The target is a bacterial tRNA-uridine aminocarboxypropyltransferase: MPPRAARPPRCTRCNLAKHLCLCAEVPQVETRTRFVFLQHVMEVSKRSNTGGVAAIALSNAKLLIHGSMAGTLDMEILSEPGTWLLFPDGPTAPPDAPPPRQVVVLDANWSQARRMTQRLPELRALPRLVLPPPEPGLLMLREPSHPAGMSTLDAVARAVALLEGPEVAAPLARLAALRVRRIADCGTLN

The starting design is a 65-residue minibinder: NRKYTEEQKKWVRLELIEENEYGLTEAIKVLKELDGKSSELYTKQIISGIKGYTKTIKELKKLMQ

Here is the predicted structure of the unmutated complex.
């Protein structure tokens, strides 16, 4: 593997290589649902920041960093009524529950996300929002931030589609698709 | 519409391999820690992810040859 110093520069916002940067294409999306992104600090420098991009695109969003040197995040927002967690394992909502007022999204690798759901009291009992599995056999740019290898951006676009309809989600879905196409055009197509 | 240099293409492939290898390692860690209380859906998604990471790494490594 080549040394890290030889790598091309990365965009400080979306964390893609600068030649693939999505920031000029990020839409403004209004949702009734608030999205609270809980980003694991150890992942910020290691991967594309599709969670940060999603948080910028959504006008009704907050970004919290978990595990920082400060150690003291304001987790009070996670205790508000109507909060669900985007995660496929854990408590289910009552069958006739109203839609969530806010959804917590974990931007963390598989093992960090699982540990967060088990160890953080603010997450442990939250009803889960569960996404259908992605279509098999498609070219997917898998990230270690969500089950089934979805990017955080893709997962959020699908959550918005589920909660607020495909028209509200469409600009996010197009951004997620653009990311896949741009990376594929550069890396997987000649 | 975009054109990329061969160096840019090489680095994207290397970064994708690295990301998929990291995802594979982390997914395997979680699979080993699962118990009978984890949902079937979660377990299936982890296994599907492992299969997908493995296939993607293999395909990308072929492009690097």
């Amino acid at each position: 593997m080549p040394p890290r110093a030889a790598r091309p520069p990365r965009c400080t916002r979306c964390n893609l290589a600068k030649h693939l940067c999505l920031c000029a294409e990020v839409p403004q999306v209004e949702t009734r649902t608030r999205f609270v992104f809980l980003q694991h600090v150890m992942e910020v420098s290691k991967r594309s920041n599709t969670g940060g991009v999603a948080a910028i695109a959504l006008s009704n969003a907050k970004l919290l960093i978990h595990g920082s040197m400060a150690g003291t995040l304001d987790m009070e927002i996670l205790s508000e009524p109507g909060t669900w967690l985007l995660f496929p394992d854990g408590p289910t909502a009552p069958p006739d529950a109203p839609p969530p007022r806010q959804v917590v999204v974990l931007d963390a690798n598989w093992s960090q996300a699982r540990r967060m759901t088990q160890r953080l009291p603010e997450l442990r009992a939250l009803p889960r929002l569960v996404l259908p599995p992605p279509e098999p056999g498609l070219l997917m740019l898998r990230e270690p931030s969500h089950p089934a290898g979805m990017s955080t951006l893709d997962a959020v676009a699908r959550a918005v589609a589920l909660l607020e309809g495909p028209e509200v989600a469409a600009p996010l879905a197009r951004l997620a698709a653009l990311r896949v196409r741009r990376i594929a055009d550069c890396g997987t197509l000649n | 519409n975009r054109k990329y240099t061969e160096e840019q293409k090489k680095w994207v492939r290397l970064e994708l391999i690295e990301e998929n290898e990291y995802g594979l390692t982390e997914a395997i860690k979680v699979l080993k820690e699962l118990d009978g209380k984890s949902s079937e859906l979660y377990t299936k998604q982890i296994i599907s992810g492992i299969k997908g990471y493995t296939k993607t790494i293999k395909e990308l490594k072929k492009l690097m040859q």

The site on the target includes basic residues such as Arg7 and Arg47, the helical positions His19, Trp110 and Cys186, and a loop carrying Pro88 and Asp89. The binder meets it with two helices and the loop between them. All structures and binding effects here are computed, and none has been measured. Each design is compared with the best so far, called the reference.

Problem: Gly23, in the binder's first helix, only grazes the target's Trp110. What does Gly23Gln do?

Solution: It is predicted to be harmless but no help, and the reference stands. The glutamine brushes the target's Arg47, Asn109 and Trp110, apparently finding room without a firm partner.

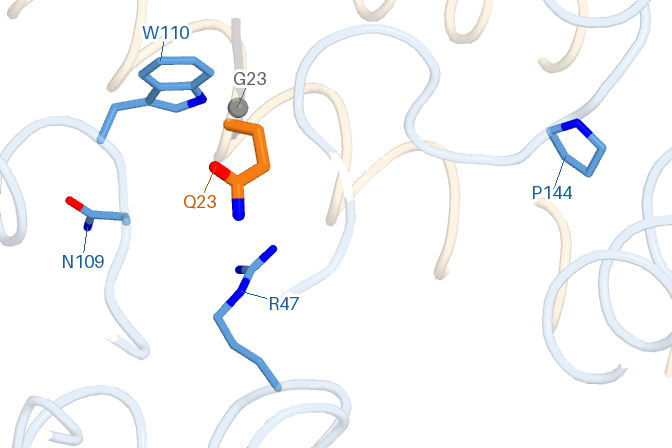
Gly23Gln near the target's Arg47, Asn109 and Trp110, with the old residue gray, the new one orange and target residues blue. Dashes in these pictures mark polar contacts in a single prediction; the discussion ignores those that don't recur across predictions.

Problem: In the first helix, Trp11 lies against the target's Pro2, Ala6, Arg7 and Pro8, and Val12 against its Leu20, Cys186 and Gly187. How does Trp11Glu/Val12Thr/Gly23Gln compare?

Solution: Predicted affinity increases, and this design becomes the reference, carrying all three substitutions forward. Glu11 forms a salt bridge with the target's Arg7 and still meets Pro8. Thr12, similar in shape to valine, stays against Cys186 and hydrogen bonds to His19. Since Gly23Gln alone changed little, these polar pairings are the likely source of the gain, though their shares cannot be separated.

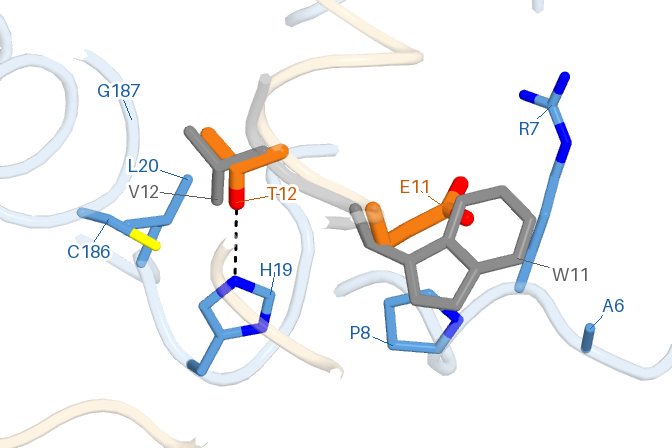
Trp11Glu and Val12Thr with the target's Arg7, Pro8, His19 and Cys186.

Problem: Lys10, in the first helix, has no lasting contact with the target. Does Lys10Arg matter?

Solution: The design scores level with the reference, which is kept. Arginine preserves the charge and finds no steady partner either.

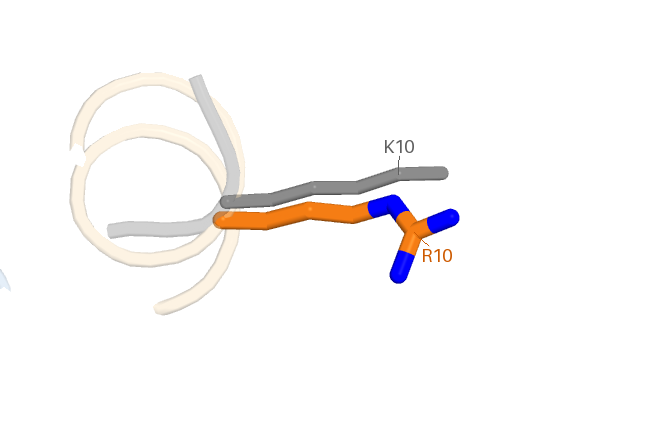
Lys10Arg, with no target residue near enough to draw.

Problem: Leu60, in the second helix, just reaches the target's Gly187 and Thr188. What follows from Leu60Phe?

Solution: Predicted affinity holds steady, so the leucine stays. The larger ring rests against both residues, but contacts elsewhere lapse, including the binder's Lys9 with the target's Cys186, perhaps offsetting any benefit.

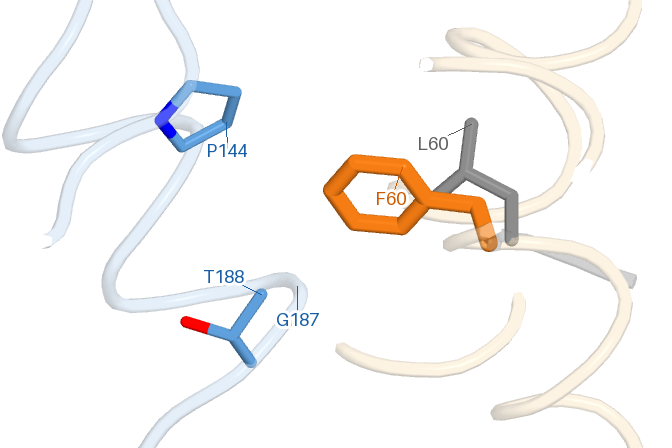
Leu60Phe beside the target's Gly187 and Thr188.

Problem: Glu11 and Glu19 in the first helix form salt bridges with the target's Arg7 and Arg47 respectively, while Ile46 in the second touches its Trp110. How does Glu11Asp/Glu19Ile/Ile46Phe fare?

Solution: It is predicted to diminish binding and is dropped. Asp11 keeps the bridge to Arg7, and Phe46 still meets Trp110. Ile19 lies against Arg47 and Glu143 but can pair with neither charge, and the binder's Tyr42 loses Trp110. Greasy carbon among charges, or crowding by the new ring, could be responsible.

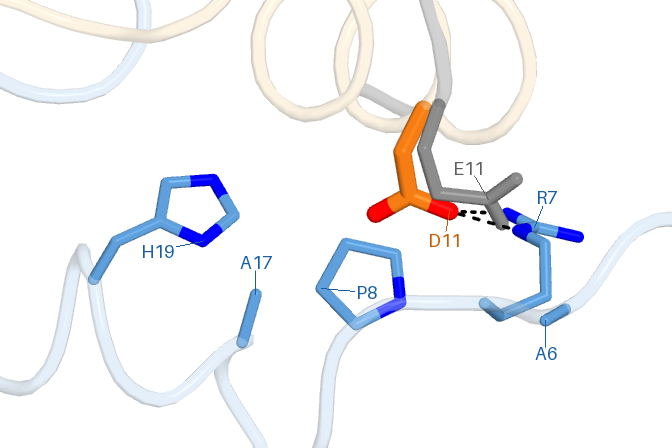
Glu11Asp near the target's Arg7 and Pro8.

Problem: Gln8 and Asn20 in the first helix touch the target's His19 and Pro147 respectively, and Ile46 touches its Trp110. What happens with Gln8Arg/Asn20Val/Ile46Glu?

Solution: The design scores far below the reference and is set aside. It cannot be placed reliably on the target, so its contacts are unknown. A carboxylate against Trp110 may be costly, as may an arginine near a basic patch, but neither is tested alone.

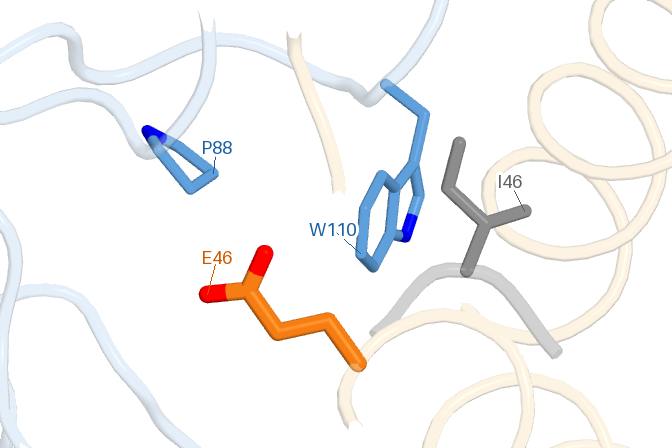
Ile46Glu near the target's Pro88 and Trp110, with the variant laid onto the reference pose.

Problem: Asn1, at the binder's tip, skims the target's Asp185. Gln8 meets its His19, and Val30, in the first helix, its Trp110, Ser111 and Arg114. What is expected of Asn1Ser/Gln8Arg/Val30Ile?

Solution: This is expected to be a much weaker binder, and the reference remains. The binder shifts, and its Tyr22 loses a hydrogen bond to the target's Glu43. Ser1 has no steady partner, Arg8 still meets His19, and Ile30 no longer reaches Arg114. Gln8Arg has now appeared in two large losses, which makes it a suspect without isolating it.

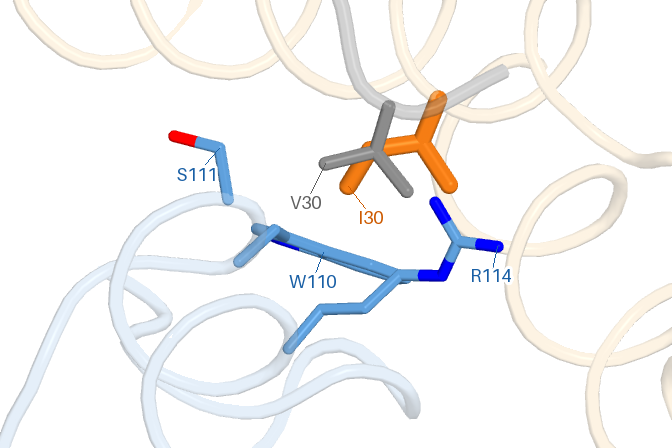
Val30Ile beside the target's Trp110, Ser111 and Arg114.

Problem: Arg13, in the first helix, leans on the target's Gly187 and hydrogen bonds to its backbone. What does Arg13Lys change?

Solution: The swap is predicted to be harmless, and without a gain it is not adopted. Lysine makes the same contacts, suggesting that arginine's particular head group is unnecessary.

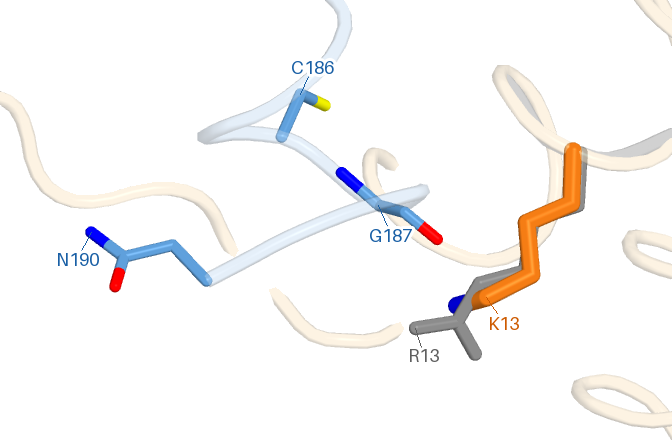
Arg13Lys near the target's Cys186 and Gly187.

Problem: Glu26, in the first helix, lies against the target's Asn109 and Ser111. How does Glu26Thr do?

Solution: Predicted affinity is about the same, and the glutamate stays. The shorter threonine keeps Asn109 and loses Ser111, so neither that reach nor the charge seems essential.

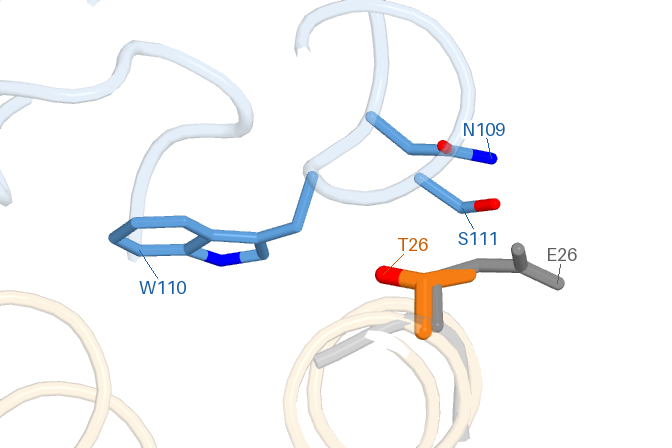
Glu26Thr by the target's Asn109, Trp110 and Ser111.

Problem: Along the first helix, Thr12 hydrogen bonds to the target's His19, Glu15 forms a salt bridge with its Arg10, and Ala27 sits against its Trp110. What comes of Thr12Val/Glu15Lys/Ala27Leu?

Solution: Predicted affinity decreases sharply, and the design is discarded. Val12 gives up the His19 bond. Lys15 reaches the backbone of the target's Lys46 but puts a positive charge beside Arg10. Leu27 still touches Trp110, while the binder's Tyr42 loses it. A lost bond, repulsion and crowding may all contribute.

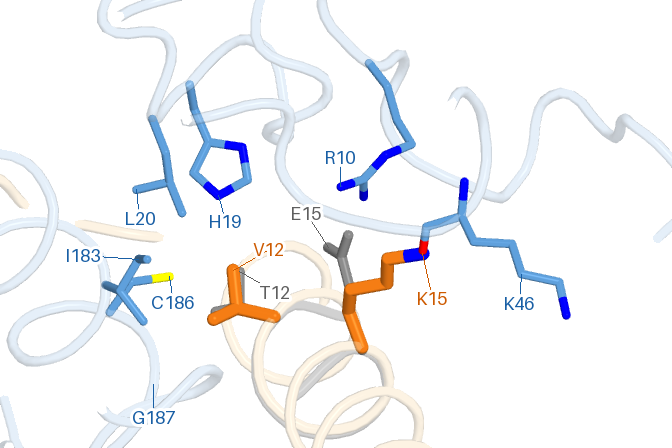
Thr12Val and Glu15Lys with the target's Arg10, His19, Lys46 and Cys186.

Problem: Tyr53, in the second helix, hydrogen bonds to the target's Trp110. What is the effect of Tyr53Ser?

Solution: It scores about even with the reference, which is retained. Serine loses the bond and only brushes the target's Pro147, so that bond appears to contribute little.

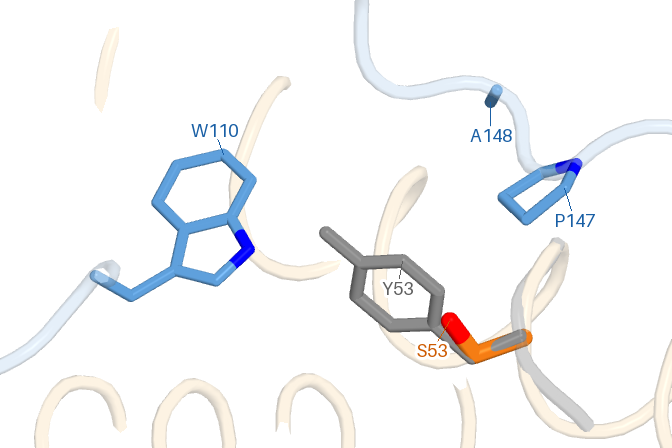
Tyr53Ser near the target's Trp110 and Pro147.

Problem: Ser39, in the connecting loop, hydrogen bonds to the backbone of the target's Pro88, and to Asp89 through both its side chain and backbone. How does Ser39Leu compare?

Solution: The substitution is predicted to be harmful and is rejected. Leucine has no hydroxyl and keeps no steady contact. The binder shifts, and its distant Tyr22 loses the target's Glu43 and Asn109. This single change suggests that the serine helps hold the whole binder in register.

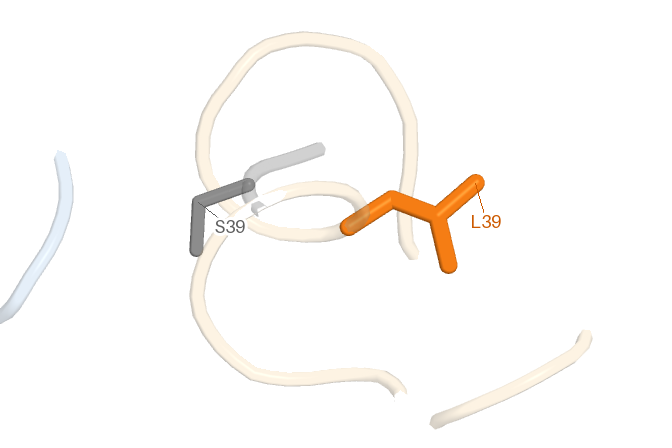
Ser39Leu, with the old binder laid onto the new pose and no target residue near enough to draw.

Problem: Gln8 rests against the target's His19. What about Gln8Glu?

Solution: Predicted binding is essentially unchanged, and the glutamine stays. Glutamate is nearly the same shape and keeps the His19 contact, so negative charge seems tolerated here but unrewarded.

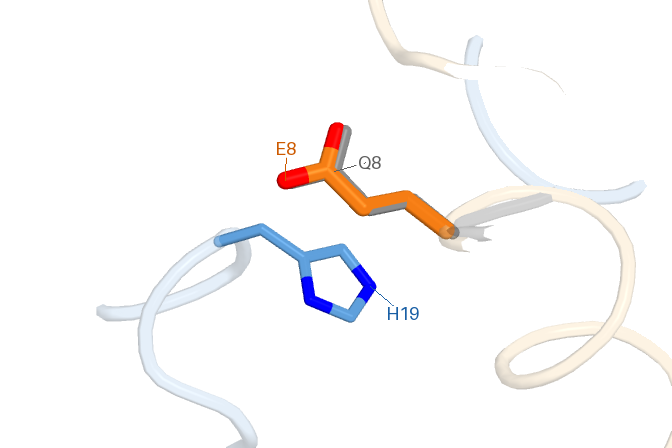
Gln8Glu beside the target's His19.

Problem: Tyr22, in the first helix, hydrogen bonds to the target's Glu43 and Asn109. Ala27 touches its Trp110, and Leu41, in the second helix, its Pro88. How does Tyr22Asn/Ala27Tyr/Leu41Phe fare?

Solution: It is predicted to diminish binding greatly and goes no further. Asn22, probably too short, holds no partner. Tyr27 hydrogen bonds to Trp110 and Phe41 keeps Pro88, but the binder's Ser39 loses its bond to Pro88. Losing Tyr22 is a plausible cause, as is bulk at position 27, which has now been enlarged in two large losses.

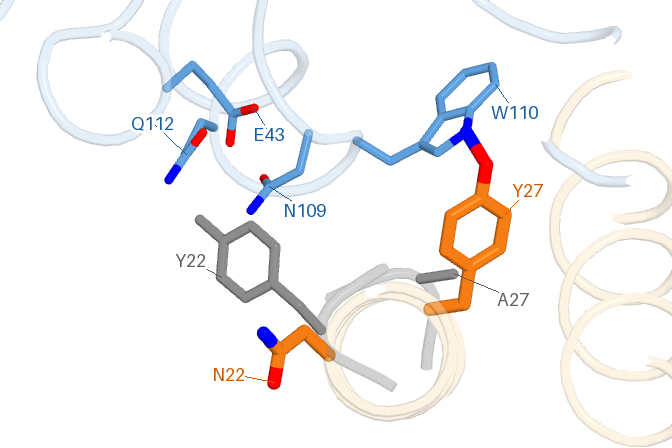
Tyr22Asn and Ala27Tyr with the target's Glu43, Asn109 and Trp110.

Problem: Glu19 forms a salt bridge with the target's Arg47. What does Glu19Ser do?

Solution: It is predicted to be harmless, leaving the reference in place. Serine drops the bridge and merely grazes the target's Pro144. The earlier loss with Ile19 therefore probably involves more than the missing bridge.

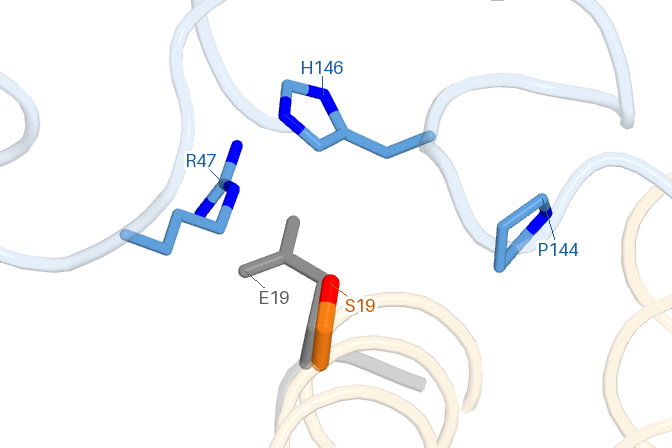
Glu19Ser near the target's Arg47 and Pro144.

Problem: Arg13 bonds to the backbone of the target's Gly187, Ser38 in the connecting loop skims its Asp89 and Arg114, and Leu63 in the second helix touches its Thr188. What follows from Arg13Tyr/Ser38Gln/Leu63Asn?

Solution: Predicted affinity neither rises nor falls appreciably, and none of these is kept. Tyr13 preserves the backbone bond and spreads onto Thr188 and Leu189. Gln38 meets Asp89 without a hydrogen bond, and Asn63 loses Thr188. Small gains and losses may cancel.

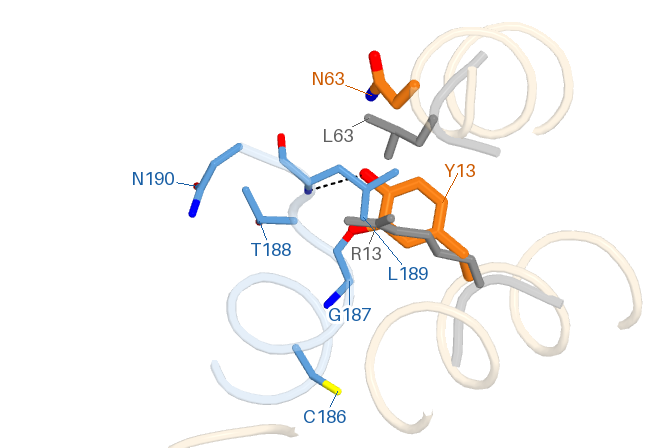
Arg13Tyr and Leu63Asn near the target's Gly187, Thr188 and Leu189.

Problem: Ser38 makes only glancing contact with the target's Asp89 and Arg114. How does Ser38Asn compare?

Solution: It is predicted to boost binding, and the design becomes the reference. Asn38 sits against Asp89 and hydrogen bonds to it, likely reinforcing the neighboring Ser39. The longer glutamine made no such bond, albeit alongside other substitutions, so the length of the amide side chain seems to matter.

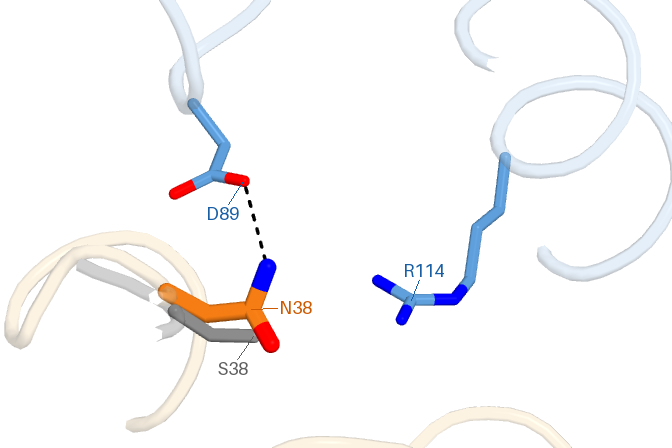
Ser38Asn with the target's Asp89 and Arg114.

The best design overall is Trp11Glu/Val12Thr/Gly23Gln/Ser38Asn, which scores above the start and has a confidently predicted interface: NRKYTEEQKKETRLELIEENEYQLTEAIKVLKELDGKNSELYTKQIISGIKGYTKTIKELKKLMQ

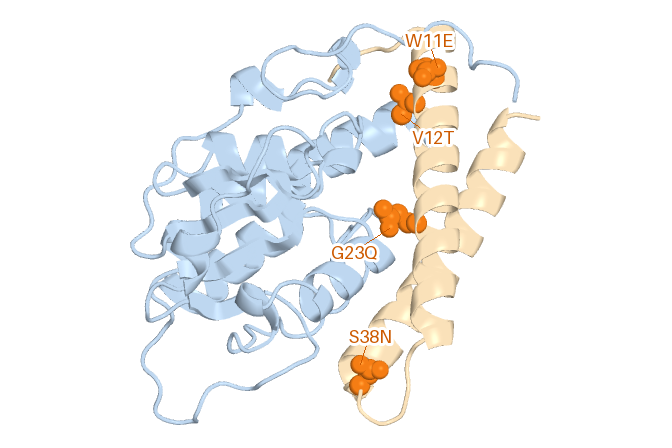
The whole final complex, with the target pale blue, the binder pale orange and side chains that differ from the start as orange spheres.

What does this target want? The predictions favor well-placed polar groups, most clearly Asn38 and Ser39 in the binder's loop, hydrogen bonding to the target's Pro88 and Asp89. They also favor Glu11 and Thr12 taken together, an acid facing the target's arginine-rich amino terminus and a small hydroxyl for its His19. In the final model, Glu11 pairs with the target's Arg4, and the binder's Glu18 with Arg4 and Arg7.

On less direct evidence, they favor keeping the binder's Tyr22, long enough to reach the target's Glu43 and Asn109, and its Ala27, Val30, Tyr42 and Ile46 as a close-fitting, largely nonpolar surface for the target's Trp110. Binder positions 10, 13, 19, 23, 26, 53 and 60 each tolerate a single substitution without predicted gain, so an extra contact is no guarantee of improvement.

The clearest thing to avoid is a bulky hydrophobic replacement for Ser39. Positive charge at binder positions 8 or 15, bulk at 27, a short residue at 22, and an acid or ring at 46 also call for caution, though each appears only in combined substitutions predicted to weaken binding.